The starting design is a 117-residue nanobody (VHH), modelled against a DUF4258 domain-containing protein from Actinomycetota.

Target: MESEPIILDSAHRHGVTDAAMLHALRYPVRHFVQDDAMTMFIGPDETGILVEVGVIEWHGVIAIAHAMRPARSKYLR

Starting nanobody: QVQLVESGGGLVQAGGSLRLSCAASGIIFPLSSMAWYRQDPGKQRALVARISFSGSTDYDDSVKGRFTISRDNAKNTVHLQMNSLKPEDTAVYYCNADDLLTGESYWGQGTQVTVSS

In silico complex, binder last:
Amino acid sequence: MESEPIILDSAHRHGVTDAAMLHALRYPVRHFVQDDAMTMFIGPDETGILVEVGVIEWHGVIAIAHAMRPARSKYLR
Amino acid sequence: QVQLVESGGGLVQAGGSLRLSCAASGIIFPLSSMAWYRQDPGKQRALVARISFSGSTDYDDSVKGRFTISRDNAKNTVHLQMNSLKPEDTAVYYCNADDLLTGESYWGQGTQVTVSS
Repeated sequence: MESEPIILDSAHRHGVTDAAMLHALRYPVRHFVQDDAMTMFIGPDETGILVEVGVIEWHGVIAIAHAMRPARSKYLR
Repeated sequence: QVQLVESGGGLVQAGGSLRLSCAASGIIFPLSSMAWYRQDPGKQRALVARISFSGSTDYDDSVKGRFTISRDNAKNTVHLQMNSLKPEDTAVYYCNADDLLTGESYWGQGTQVTVSS
């Protein structure tokens, strides 16, 4: 059985839907490590708008801790 | 289609070194936990070393201080540097990838490491 990532309340602070976060993680166009062991992924939501999704690892599973739509322009250069 | 291809195995004298490499394709490598397992005849595969997508490592106690796992996300490769090899390190070594988004697990075909005394 496939497991879905845990989506923390902090990931919802900017109104990004769970579906948009998961879509972006399945089709990432870029990624990079942020401070504090968060990995940022940039990818499109279902409508093609690029979103940023911050992912951390906790006990062998991933948790989405941050999301913003659209992705901030400094991550698109 | 996922493909994991191991290389770098072979015959080496005790005290020597080998470097195993695993090239991955068809996976979202930055969202994958990568590992090396070993298998002895008639036994289940046993974890040797793991490196998470974030770079955290975990080693079997028998290889700590002798083996080092590393990953190169730009080349989609994982490596196992095997130093101070002992005859008991002789086994088939398998590359493993766990996709942390889907929970799917993938395996290579294995590479033989043989350490002579």

Numbering runs sequentially along each chain and follows no antibody scheme. All structures and changes in binding here are computed, not measured.

All three CDR loops meet the target. In CDR1, I28 lies against target R26 and P28, P30 against H31 and F41, and L31 against L25 and F41. In CDR2, S52 and S54 hydrogen-bond to target E57, while F53 covers T39, V55, I56, E57 and I62. In CDR3, L100 touches target I62, L101 nestles among P5, L25, R26 and I62, and E104 sits near the similarly charged E2.

## Trial 1: L101R

What does L101R in the nanobody's CDR3 do?

Prediction: It is predicted to impair binding. Leucine rests against target P5, L25, R26 and I62, whereas the arginine variant cannot be placed reliably. A positive charge probably suits neither the nonpolar patch nor the neighboring R26.

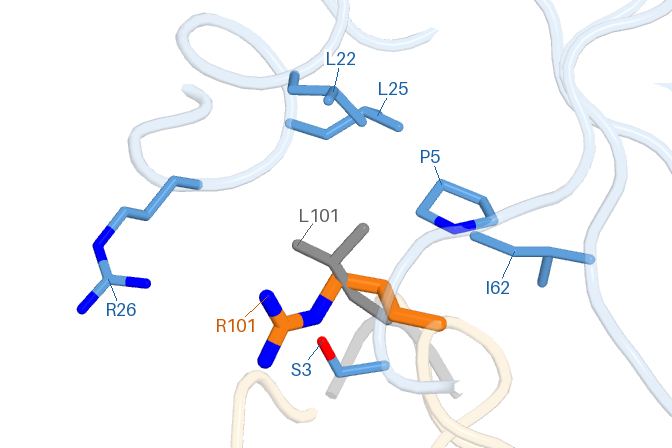
L101R is shown near target P5, L25, R26 and I62, with the old side chain gray, the new one orange and target residues blue. Here and below, any dashes link polar atoms that lie close in one sampled model; the description keeps to bonds found in a majority of the models.

## Trial 2: S105E

How does S105E, further along CDR3, fare?

Prediction: Predicted affinity is lower. Serine makes no lasting contact with the target, and the variant's placement is uncertain, so the contacts leave this loss unexplained.

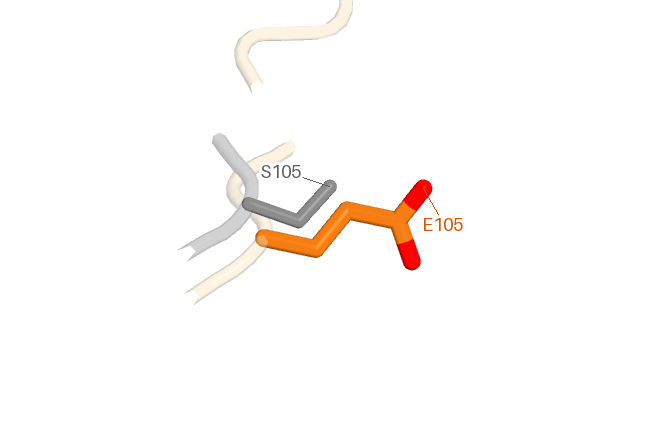
S105E is shown with no target residue close enough to draw.

## Trial 3: T102M

What follows from T102M in CDR3?

Prediction: The substitution is predicted to be neutral and is not kept. Threonine only grazes target E2 and S3, so there may be little to lose, though methionine's contacts are unresolved.

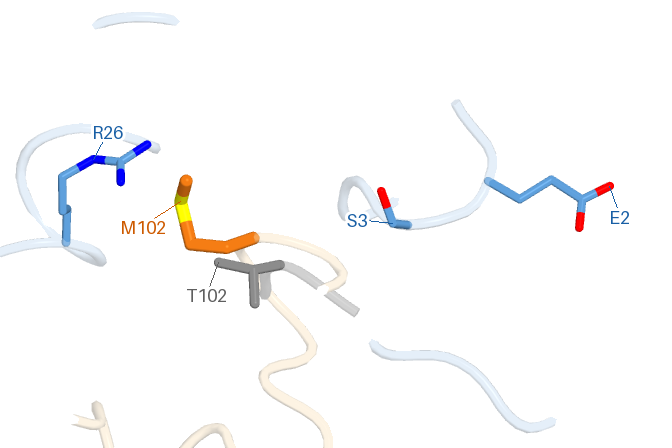
T102M is shown near target E2, S3 and R26.

## Trial 4: I28D and T102Y

What happens when I28D in CDR1 accompanies T102Y in CDR3?

Prediction: The pair is predicted to be deleterious, and no dependable binding arrangement emerges. Aspartate may be a poor replacement for isoleucine's nonpolar contact with target R26 and P28, but the bulky tyrosine near E2 and S3 could also be responsible.

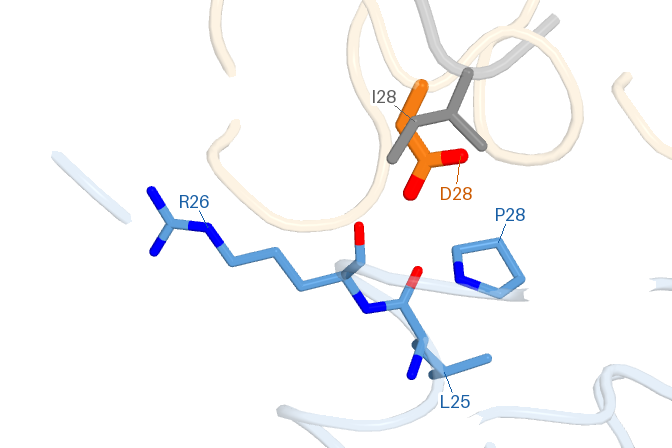
I28D is shown near target L25, R26 and P28.

## Trial 5: T102V

How does T102V alone affect binding?

Prediction: Predicted affinity is about the same, and the starting design remains the running best. Valine keeps threonine's shape without its hydroxyl. Its placement is unclear, but the result suggests that the light touch on target E2 and S3 matters little.

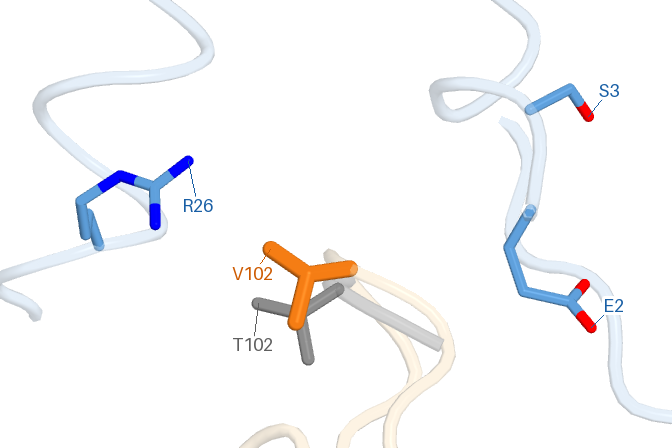
T102V is shown near target E2, S3 and R26.

## Trial 6: L31M and S54G

What is the effect of L31M in CDR1 with S54G in CDR2?

Prediction: Together they are predicted to impair binding. Flexible methionine replaces the leucine against target L25 and F41, and glycine removes a hydroxyl able to bond with E57. Either could be costly, and the model is too uncertain to show the new contacts.

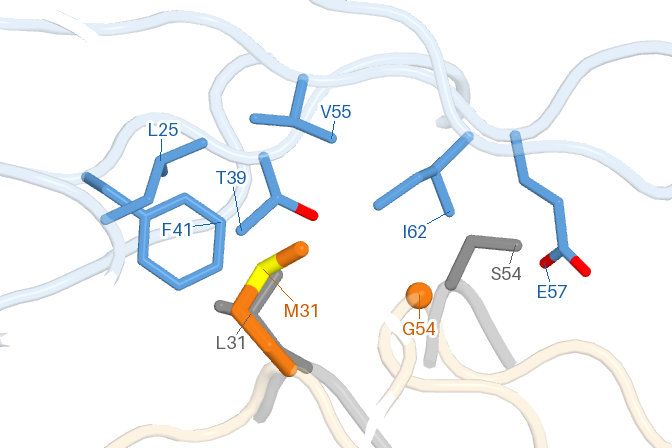
L31M and S54G are shown near target L25, F41, V55 and E57.

## Trial 7: L31F

What does L31F in CDR1 do?

Prediction: It is predicted to be deleterious. Leucine's contact with target L25 and F41 gives way to a model with no clear docking position. Phenylalanine is also hydrophobic, so shape probably matters here.

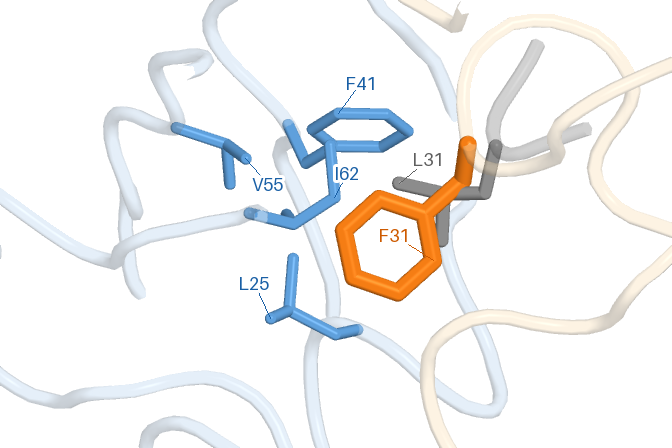
L31F is shown near target L25, F41, V55 and I62.

## Trial 8: L101V

How does L101V in CDR3 compare with the running best?

Prediction: Predicted affinity is lower, and the variant's placement is unreliable. Valine may be too short to span target P5, L25, R26 and I62. Taken with arginine, it suggests that this site needs both leucine's reach and its nonpolar character.

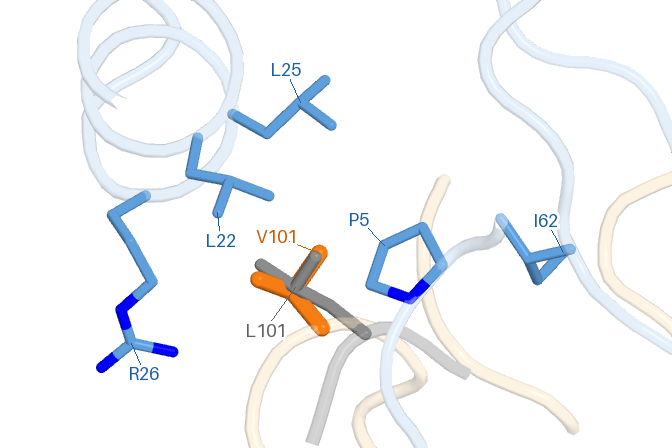
L101V is shown near target P5, L25, R26 and I62.

## Trial 9: I28K and F53L

What comes of combining I28K in CDR1 with F53L in CDR2?

Prediction: The combination is predicted to impair binding, with no trustworthy view of its contacts. Lysine would bring a positive charge beside target R26, while leucine removes the ring covering T39, V55 and their neighbors. This trial cannot separate the two effects.

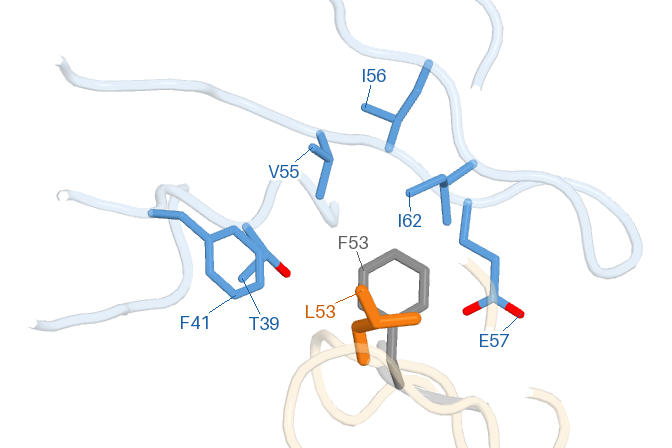
F53L is shown near target T39, V55, I56, E57 and I62.

## Trial 10: S52P

What does S52P in CDR2 do?

Prediction: A deleterious effect is predicted. Serine hydrogen-bonds to target E57, and the proline variant has no well-defined placement. Proline offers no hydrogen-bond donor and restricts the backbone, which may disturb how the loop meets E57.

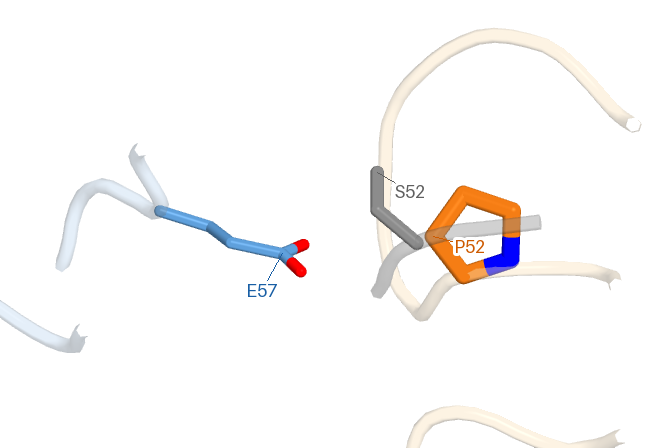
S52P is shown near target E57.

## Trial 11: S52K and F53L

How do S52K and F53L fare together in CDR2?

Prediction: The pair is predicted to improve binding and becomes the running best. K52 lies against target E57 in place of serine's hydrogen bond. L53 gives up phenylalanine's broad coverage, but touches E57 and forms a backbone hydrogen bond with it. Elsewhere on the nanobody, S33 gains a hydrogen bond to E57 and L100 gains contact with it.

The interface thus gathers around this glutamate. Lysine's opposite charge may help, although no salt bridge is evident and neither substitution can be credited alone.

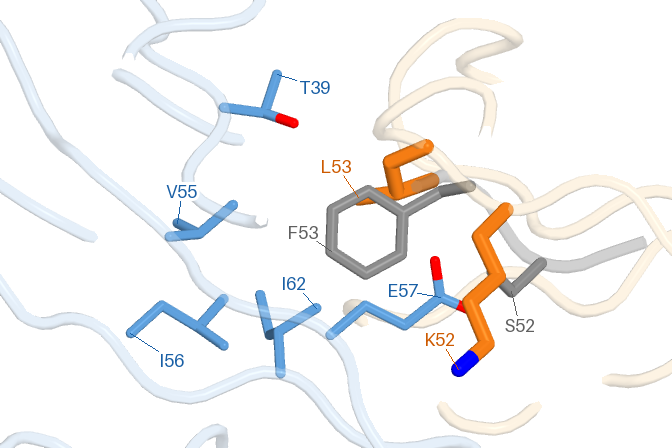
S52K and F53L are shown near target T39, V55, E57 and I62.

## Trial 12: L100F

What happens when L100F is added in CDR3?

Prediction: Predicted affinity is far lower. In the running best, leucine fits against target E57, G60 and I62, but with phenylalanine the complex cannot be modelled with confidence. The larger, rigid ring probably crowds this site.

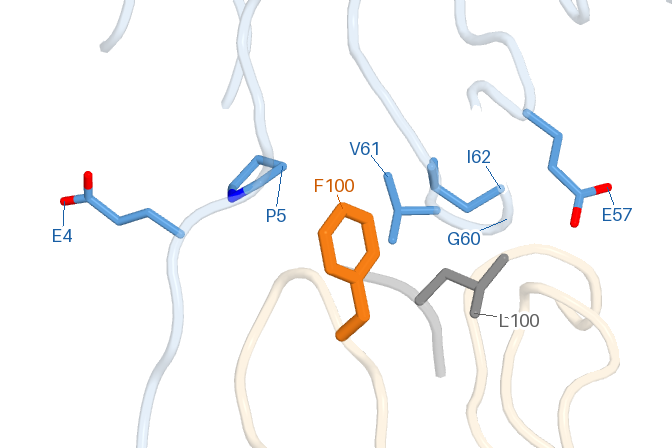
L100F is shown near target E57, G60, V61 and I62.

## Trial 13: D98L

What is the effect of D98L in CDR3?

Prediction: It is predicted to be beneficial and joins S52K and F53L in the running best. Aspartate has no consistent target contact, whereas leucine settles against G60 in a target loop. Glycine leaves its backbone exposed, plausibly offering a surface for a nonpolar side chain. Removing a negative charge may also help.

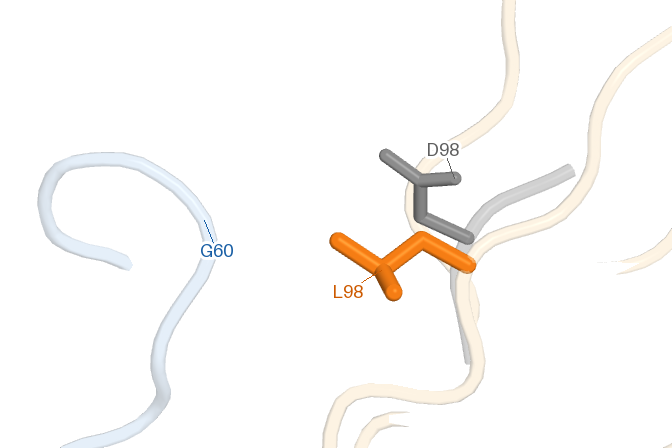
D98L is shown near target G60.

## Trial 14: L98F

How does L98F at the same position fare?

Prediction: It is predicted to impair binding, so leucine stays. Phenylalanine still touches target G60, and the nanobody's S54 even gains contact with A37. These contacts do not explain the loss, though a flat ring may fit less well.

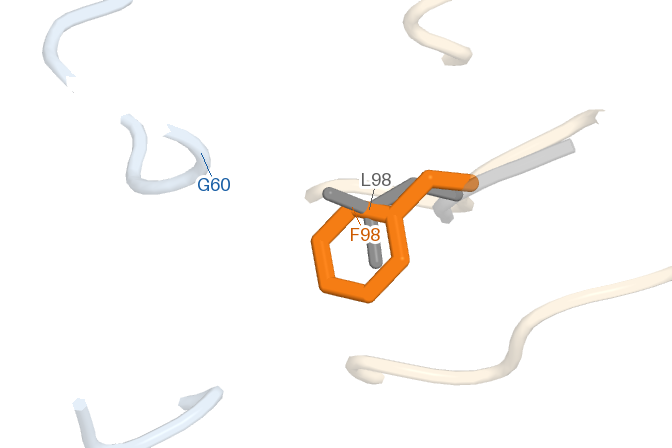
L98F is shown near target G60.

## Trial 15: L53I

What does L53I in CDR2 do?

Prediction: Predicted affinity is much higher, making this the running best. Isoleucine, like leucine, touches target E57 and hydrogen-bonds to it through the backbone, so the contacts do not account for the gain. Branching closer to the backbone may steady the loop or fit the target's strands more snugly.

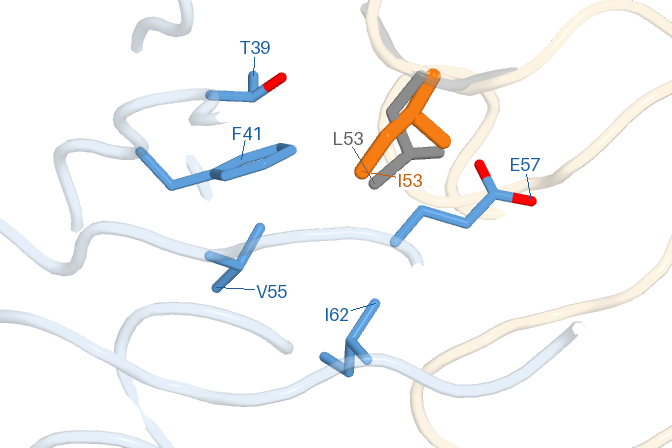
L53I is shown near target T39, F41, V55, E57 and I62.

## Trial 16: L98Y

What follows from L98Y in CDR3?

Prediction: The substitution is predicted to be deleterious and is dropped. Tyrosine retains contact with target G60, but the nanobody's L101 loses contact with P5. As with phenylalanine, an aromatic ring seems a poorer fit, here perhaps shifting CDR3.

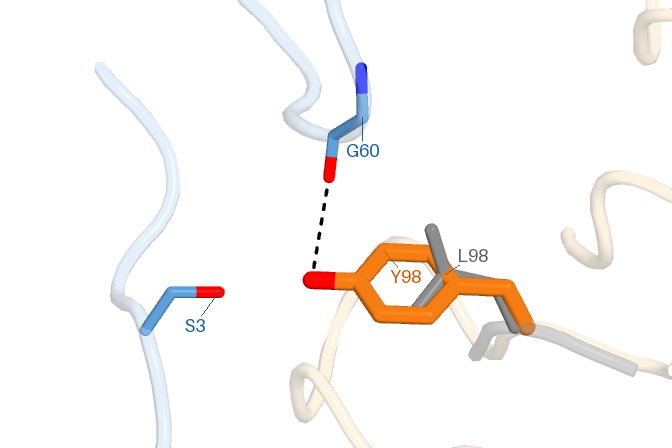
L98Y is shown near target S3 and G60.

## The resulting design

The best design overall comes from trial 15 and carries S52K, F53I and D98L.

Final nanobody: QVQLVESGGGLVQAGGSLRLSCAASGIIFPLSSMAWYRQDPGKQRALVARIKISGSTDYDDSVKGRFTISRDNAKNTVHLQMNSLKPEDTAVYYCNALDLLTGESYWGQGTQVTVSS

Its predicted binding is far better than that of the starting design, and its modelled interface is moderately confident. It retains the CDR1 contacts and also shows a hydrogen bond from framework N73 to target H31.

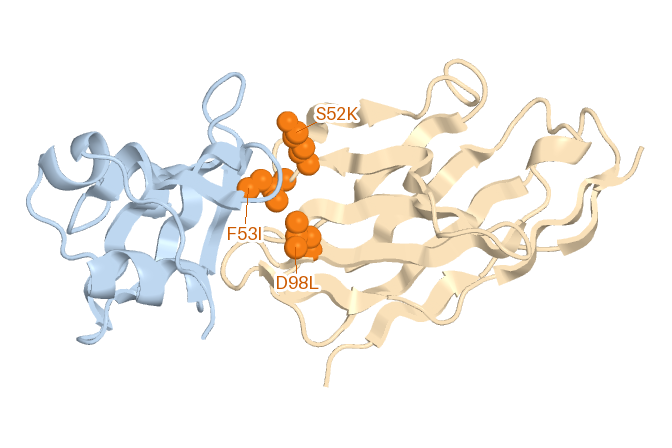
The whole final complex is shown with the target pale blue, the nanobody pale orange and side chains that differ from the start as orange spheres.

## What this target wants

The predictions favor a binder that surrounds target E57, with a hydrogen bond from S33, lysine at 52 (tested only together with F53L) and isoleucine at 53, which clearly outperforms leucine.

Around that center, they favor medium-sized aliphatic side chains: L98 against target G60, L100 against E57 and G60 through I62, L101 against P5, L25 and R26, and L31 against L25 and F41. The nanobody's I28 and P30 extend the contact surface, while position 102 tolerates methionine or valine without gain.

The predictions disfavor aromatic rings at binder positions 31, 98 and 100, arginine or valine at 101, proline at 52 and glutamate at 105. Charges at 28 also look unpromising, although both were tried only alongside another substitution.